# Fitting a nanobody to the strands of the Veg protein

An exposed stretch of β-structure poses a mixed chemical problem: a binder must cover hydrophobic side chains while finding partners for the charges and backbone groups beside them. Here that surface belonged to the Veg protein of Fructilactobacillus, and the binder was a 119-residue nanobody. All structures and outcomes below were computed, and none was tested by experiment.

Target sequence: MNLPDIKSWIKGHLGSDIKVTEQAGRKRTNEYEGVLSEVFPAVFIVDLESNEQPAQASFTYSKILTEDIEVTFINKD

Starting nanobody: QVQLVESGGGLVQAGGSLRLSCAASGSISNIFMMGWYRQAPGKQRELVAAIFDDGEIDYADSVKGRFTISRDNAKNTVYLQMNSLKPGDTAVYYCNLKLESTHRMRAYWGQGTQVTVSS

In silico complex, binder last:
Amino acid sequence: MNLPDIKSWIKGHLGSDIKVTEQAGRKRTNEYEGVLSEVFPAVFIVDLESNEQPAQASFTYSKILTEDIEVTFINKD
Amino acid sequence: QVQLVESGGGLVQAGGSLRLSCAASGSISNIFMMGWYRQAPGKQRELVAAIFDDGEIDYADSVKGRFTISRDNAKNTVYLQMNSLKPGDTAVYYCNLKLESTHRMRAYWGQGTQVTVSS
Repeated sequence: MNLPDIKSWIKGHLGSDIKVTEQAGRKRTNEYEGVLSEVFPAVFIVDLESNEQPAQASFTYSKILTEDIEVTFINKD
Repeated sequence: QVQLVESGGGLVQAGGSLRLSCAASGSISNIFMMGWYRQAPGKQRELVAAIFDDGEIDYADSVKGRFTISRDNAKNTVYLQMNSLKPGDTAVYYCNLKLESTHRMRAYWGQGTQVTVSS
């Protein structure tokens, strides 16, 4: 997929449950789960699951293109 | 702790102008985004304008060409210049600040300021 296709794909899932797996080097990954809450021209925003304090994370679409992150949309039914 | 102080709302006739201000104070570091959202009665809150740490700006289609967001980095203050106001712009306008830290971002909201545009 090219960058415009990635942006369109992400925008089409606005409001969906999302998992983002980020490469952290040396075979380590970070996982983020939550809701795709906002889509901006360069980044998208995930509202992270939180027990007491709401938190957000931002990711650039280019990191999907370079495979630094992997995005999975979670279908709950 | 972060405090957001909004000002500049009010009543204005259609075609008029208002300028909103939002000053952020407290433990401010690593600003990712400052922006304005609005919520009209019976509607969901919607983005109006955002300005990012790299200077990129995003506007809702409904306000492009009429509203201008700007930032004074020395004062941690964001402005919304609203021109050619229409009755459909009537809403409570909220300032939003997103601060970045390692693997997390925190959002802060102002109290809201009422903008009413009469015909």

Numbering runs sequentially along each chain rather than following an antibody scheme. At the start, binder residues M33, L47, F52 and D58 gathered around the target's F40. Binder Y37 and K98 engaged the target's E38, and the CDR3 loop lay along the target strand bearing Q56. Each mutant was made from, and compared with, the best design so far, called the working design.

## 1. CDR3 positions 104 and 105

With R to K at position 104 and M to P at position 105, the mutant came out behind in the prediction. R104 had rested on the target's A55, while M105 had packed against target I45 and Q56 and made a backbone hydrogen bond with Q56. The mutant had no reliable placement. Proline lacks an amide hydrogen and may have disrupted that pairing, though the lysine could also have contributed.

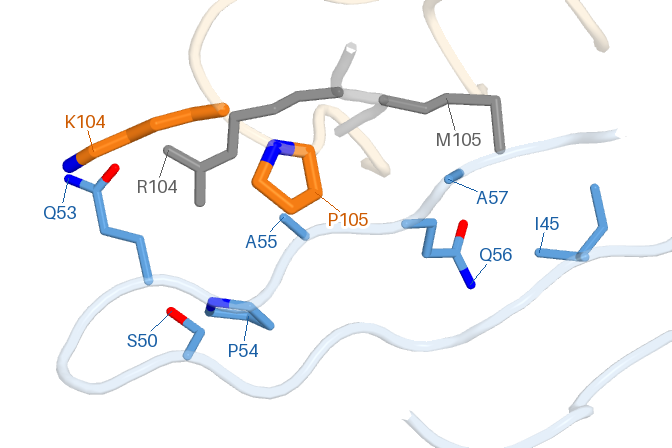
R to K at 104 and M to P at 105, overlaid on the earlier pose near target I45, A55 and Q56, with old side chains gray, new ones orange and target residues blue. Throughout, dashed lines are the polar contacts of just the one model drawn; a bond that most other predictions lack is treated as absent in the text.

## 2. CDR2 positions 52 and 58

Substituting F to W at position 52 and D to P at position 58 put the mutant behind. Both original residues had touched the target's F40, and binder D58 also met target P41. No dependable complex emerged, perhaps because the larger ring or the constrained backbone disturbed this cluster.

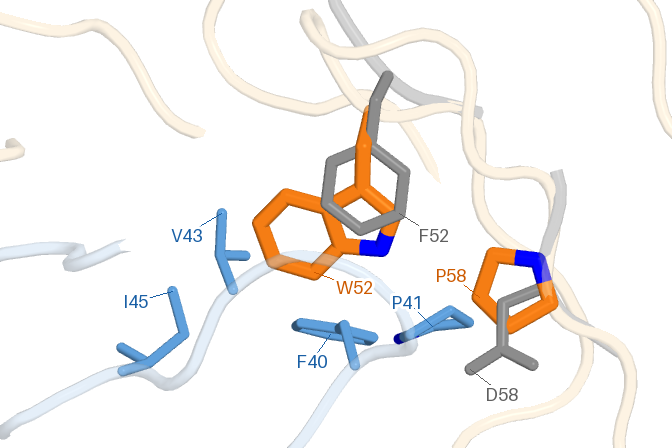
F to W at 52 and D to P at 58, overlaid on the earlier pose near target F40 and P41.

## 3. CDR3 position 98

K to R at position 98 came out behind in the prediction. The lysine had formed a salt bridge with the target's E38 and a hydrogen bond with its Q56. Arginine can in principle do both, so the contacts did not explain why this mutant's placement was uncertain.

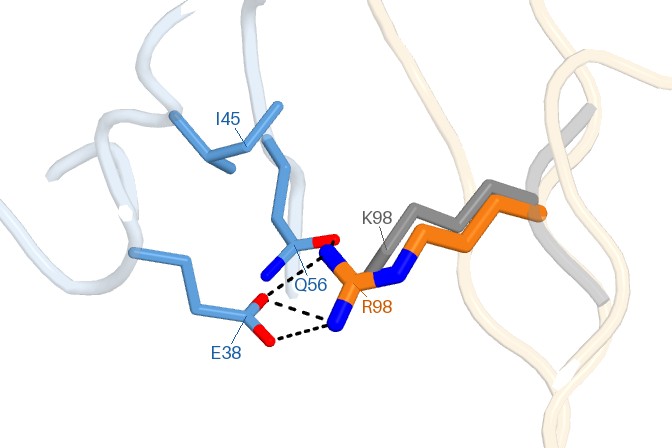
K to R at 98, near target E38, I45 and Q56.

## 4. CDR3 position 106

The prediction placed R to D at position 106 behind the working design. The arginine had lain against the target's Q53 and hydrogen-bonded to it, whereas the mutant found no convincing pose. Aspartate is shorter and oppositely charged, and either difference could have mattered.

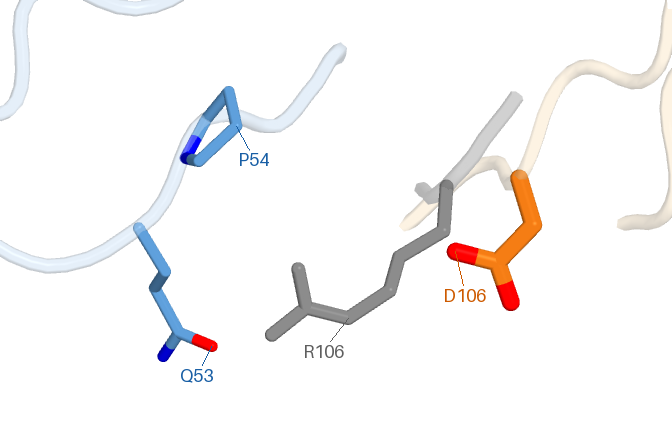
R to D at 106, near target Q53 and P54.

## 5. CDR2 positions 52 and 56

A mutant combining F to Y at position 52 with E to I at position 56 came out behind. F52 had packed against the target's F40, while binder E56 only grazed target A42. The new complex was too uncertain to interpret, so the added hydroxyl and the lost charge both remained suspects.

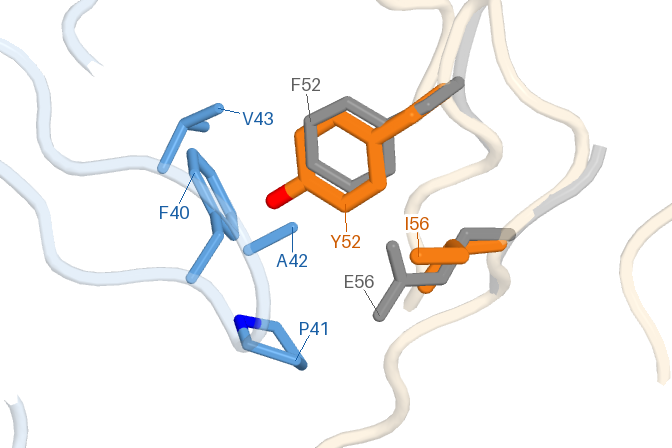
F to Y at 52 and E to I at 56, overlaid on the earlier pose near target F40 and A42.

## 6. CDR2 position 50

A to Q at position 50 left the mutant behind in the prediction. The alanine had just brushed the target's F40, and with glutamine no pose could be trusted. A longer, polar side chain probably fitted poorly beside that ring.

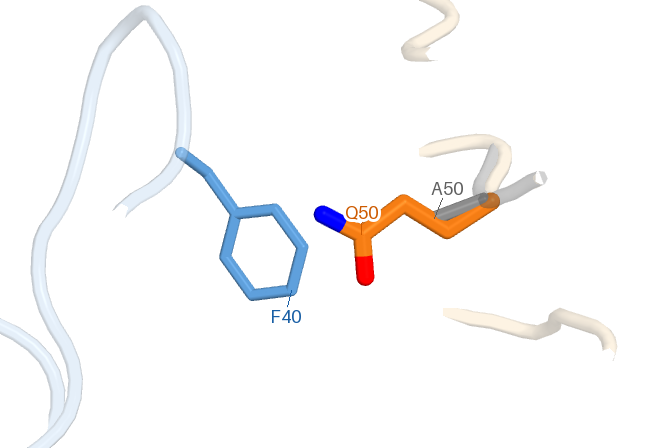
A to Q at 50, beside target F40.

## 7. CDR1 position 32 and CDR2 position 52

Together, F to L at position 32 and F to A at position 52 came out behind. The two rings had covered the target's S58 and F40, respectively. Without them the nanobody had no clear placement, plausibly because it offered less packing surface.

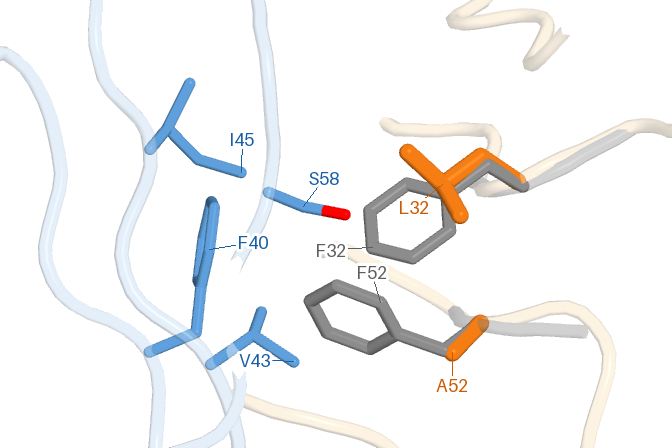
F to L at 32 and F to A at 52, overlaid on the earlier pose near target F40 and S58.

## 8. CDR3 positions 104 and 105

With R to L at position 104 and M to L at position 105, the mutant came out far ahead in the prediction and became the working design. Position 104 traded packing on the target's A55 for light contact with its L48 and Q56. L105 kept the backbone hydrogen bond and packing with target Q56, but not the contact with I45.

These contacts did little to explain so large a gain. Leucines, being less flexible than the residues they replaced, may have steadied the loop, but neither could be credited alone.

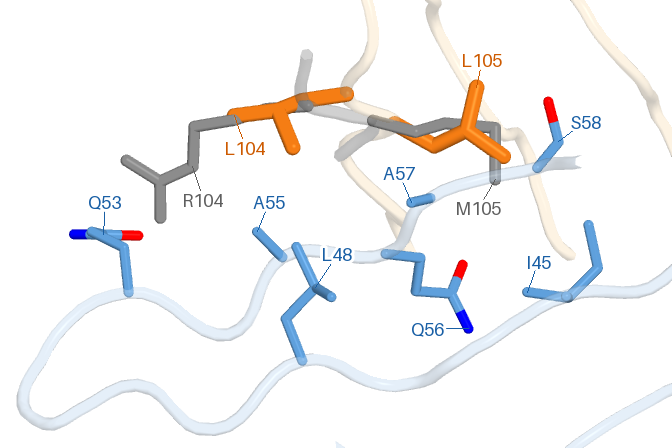
R to L at 104 and M to L at 105, near target I45, L48, A55 and Q56.

## 9. CDR2 position 52 and CDR3 position 107

F to L at position 52, paired with A to L at position 107, finished far behind. L52 still met the target's F40, L107 pressed on target Q56 where alanine had scarcely reached, and binder L105 gained contact with target S58. More contact therefore did not mean a better prediction. Losing the aromatic ring or crowding the loop may have outweighed it.

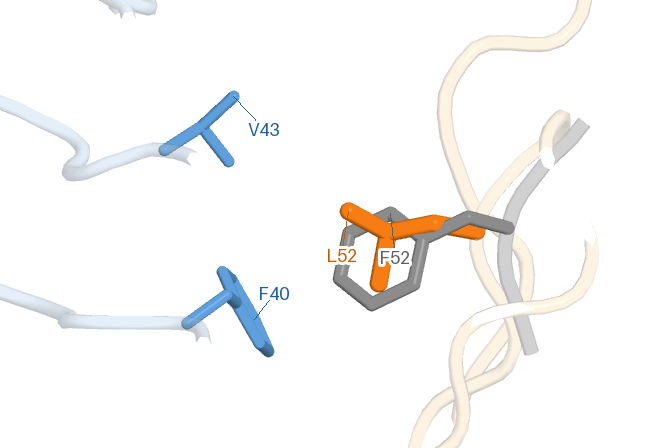
F to L at 52, near target F40 and V43.

## 10. CDR3 positions 104 and 105

The prediction put L to Y at position 104 with L to S at position 105 far behind. The leucines had lain by the target's L48 and Q56, with L105 bonded to the Q56 backbone. The mutant lacked a credible pose. Serine can form the same backbone bond, which suggested that side-chain fit at one or both positions also mattered.

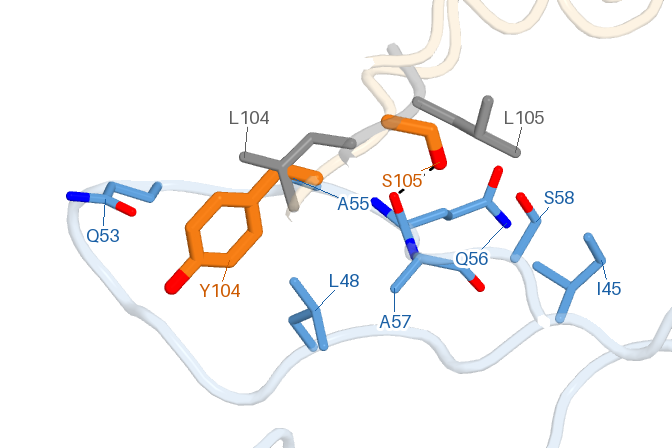
L to Y at 104 and L to S at 105, near target L48 and Q56.

## 11. CDR3 positions 98 and 103

Combining K to R at position 98 with H to P at position 103 brought the mutant out ahead, and both substitutions were carried forward. R98 kept the salt bridge to the target's E38 and the hydrogen bond to its Q56. Where histidine had only skimmed target A57, P103 packed against target Y32, A57 and F59 and made a backbone hydrogen bond with S58. Binder F32 also reached target I45, and binder L105 reached target A57 and S58, although binder Y37 stopped packing on E38.

Proline can accept a hydrogen bond through its carbonyl while its ring fits against aromatic side chains. It was the likelier source of the gain, since R98 alone had come out behind, albeit in an earlier design.

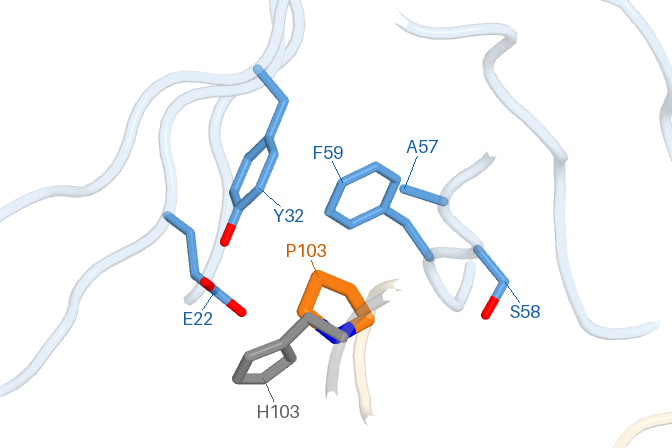
H to P at 103, near target Y32, A57, S58 and F59.

## 12. CDR1 position 29

S to F at position 29 came out ahead in the prediction and joined the working design. Neither residue made lasting contact with the target, so any effect was presumably indirect, perhaps through the shape of CDR1.

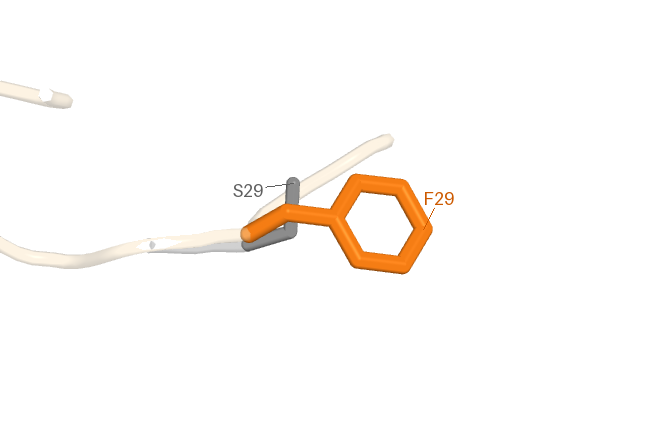
S to F at 29, with no target residue near enough to be drawn.

## 13. CDR3 positions 98 and 106

R to Q at both positions 98 and 106 left the mutant far behind. R98 had paired with the target's E38 and Q56, and R106 by now rested on target P54. No reliable complex formed in the prediction. Neutral glutamine cannot make a salt bridge, a likely cost at 98, although two charges were removed at once.

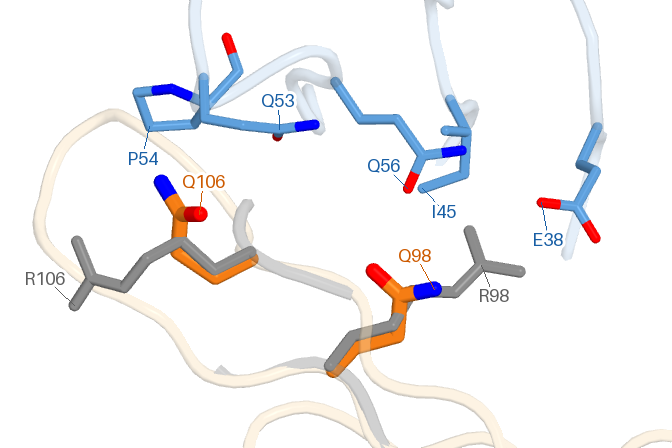
R to Q at 98 and 106, overlaid on the earlier pose near target E38, P54 and Q56.

## 14. CDR3 position 106

On its own, R to E at position 106 came out behind. Glutamate did not maintain the arginine's contact with the target's P54, and binder F32 lost its packing on target V43. Together with the earlier aspartate, this suggested that an acid suited the position poorly.

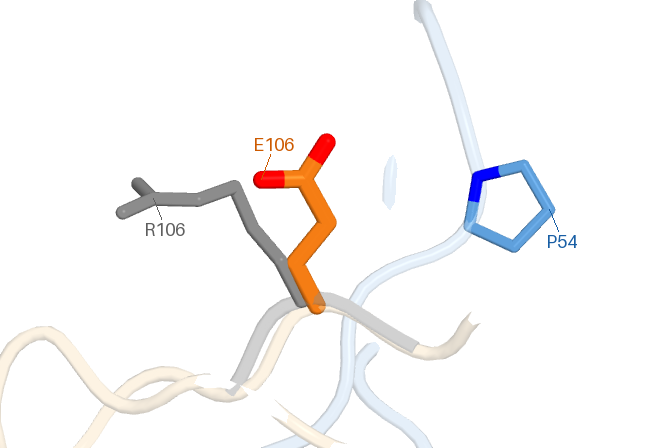
R to E at 106, beside target P54.

## 15. CDR3 positions 100 and 103

The mutant carrying E to M at position 100 and P to H at position 103 came out far behind in the prediction. Methionine merely brushed the target's S58, to which glutamate had hydrogen-bonded. Histidine grazed target A57, giving up the proline's packing on Y32 and F59 and its backbone bond to S58.

The contacts that binder F32 and L105 had gained in mutant 11 also vanished, even though R98 remained. This supported the idea that proline organized the loop, though the loss of E100 may have shared the cost.

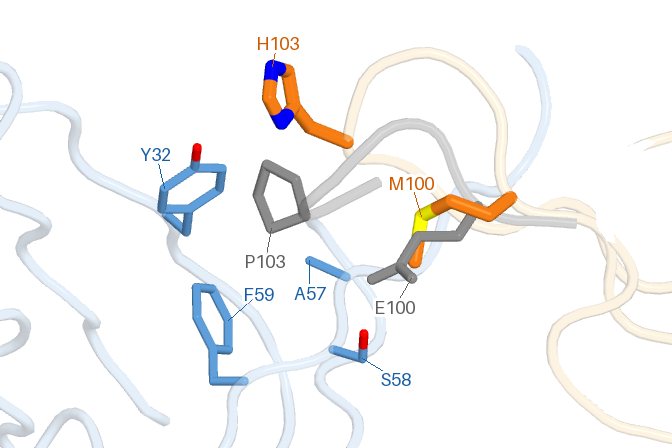
E to M at 100 and P to H at 103, near target Y32, A57, S58 and F59.

## 16. CDR1 position 32 and CDR3 position 103

F to I at position 32 with P to Q at position 103 landed far behind. Binder F32 had spanned the target's V43, I45 and S58, while P103 had sat against target Y32 and F59. The mutant's placement was uncertain, possibly because neither replacement reproduced the fit of a ring.

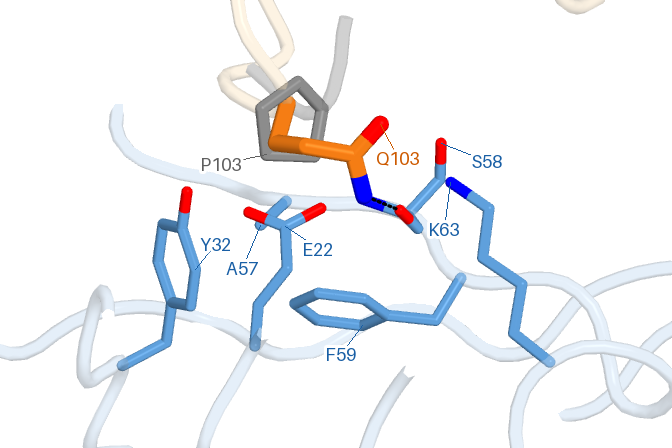
P to Q at 103, near target Y32, S58 and F59.

## 17. CDR2 position 52 and CDR3 position 105

Substituting F to L at position 52 and L to Q at position 105 put the mutant far behind in the prediction. F52 had covered the target's F40, and L105 had lain along target Q56, A57 and S58. No trustworthy pose remained. Both substitutions may have compromised packing, one by removing a ring and the other by adding a polar group.

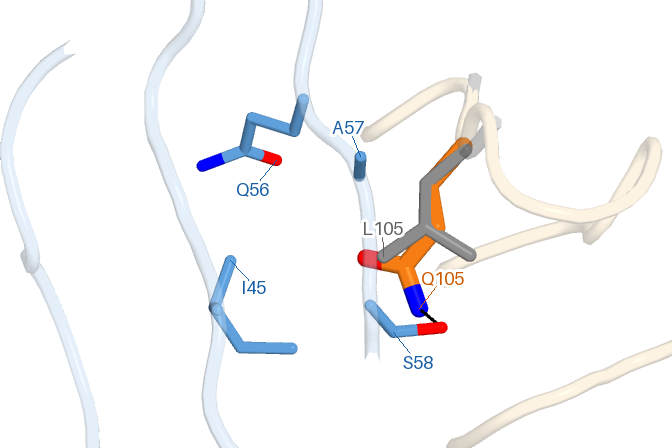
L to Q at 105, near target Q56, A57 and S58.

## 18. CDR3 positions 103 and 105

With P to I at position 103 and L to S at position 105, the mutant came out far behind. The original residues had made backbone bonds to the target's S58 and Q56, and the mutant had no dependable placement. Losing proline's constraint or leucine's bulk may have loosened this strand pairing.

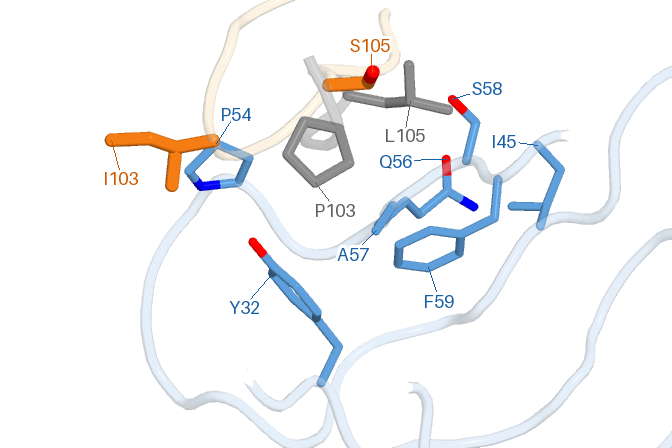
P to I at 103 and L to S at 105, overlaid on the earlier pose near target Y32, Q56, S58 and F59.

## 19. CDR3 position 104

The prediction placed L to P at position 104 far behind. The leucine had by now settled against the target's P54, whereas the mutant gave no convincing complex. Proline here may have distorted the backbone between the two residues that paired with the target strand.

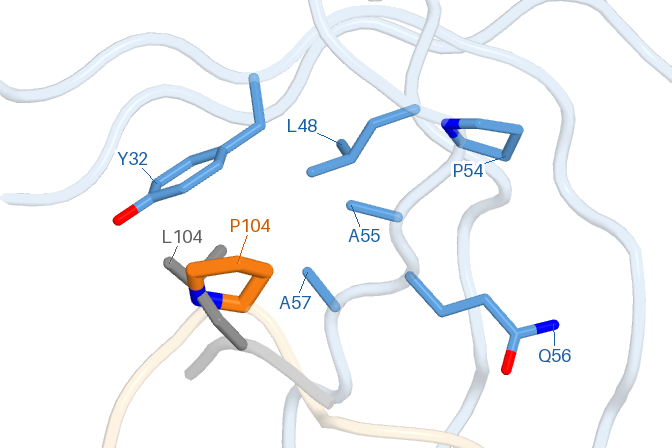
L to P at 104, near target P54, Q56 and A57.

## The resulting design

The best design overall was mutant 12, which came out far ahead of the start and had a confidently predicted interface. It carried S to F at position 29, K to R at 98, H to P at 103, R to L at 104 and M to L at 105.

Final nanobody: QVQLVESGGGLVQAGGSLRLSCAASGSIFNIFMMGWYRQAPGKQRELVAAIFDDGEIDYADSVKGRFTISRDNAKNTVYLQMNSLKPGDTAVYYCNLRLESTPLLRAYWGQGTQVTVSS

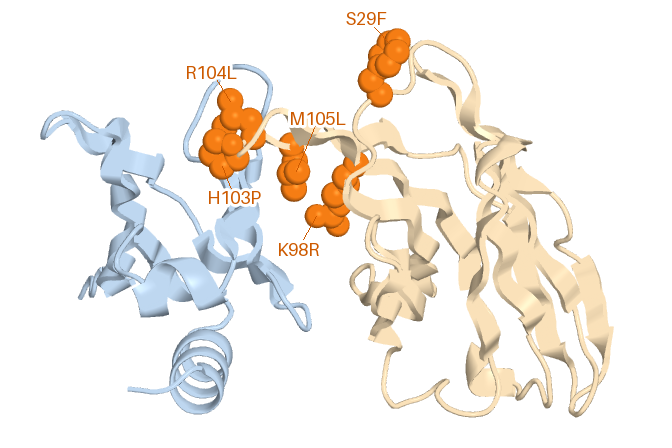
The final complex, with the target pale blue, the binder pale orange and side chains that differ from the start shown as orange spheres.

## What this target wants from a binder

The predictions favored a CDR3 that paired its backbone with the target's Q56 and S58. Proline at binder position 103 fitted against target Y32 and F59, and leucines at 104 and 105 covered target P54 and the strand from Q56 to S58. Around these, the preferred design kept a positive residue at 98 and Y37 for the target's E38, glutamate at 100 for target S58, and arginine at 106 against target P54.

The predictions also favored keeping phenylalanine at binder position 32, over target V43 and I45, and at 52, where it joined binder M33, L47 and D58 around target F40. Phenylalanine at 29 helped without steady target contact.

Single substitutions argued against glutamine at 50, proline at 104 and acids at 106. Paired substitutions, which left the cause less certain, argued against replacing F32, F52 or P103, neutralizing position 98, or putting proline or a polar side chain at 105.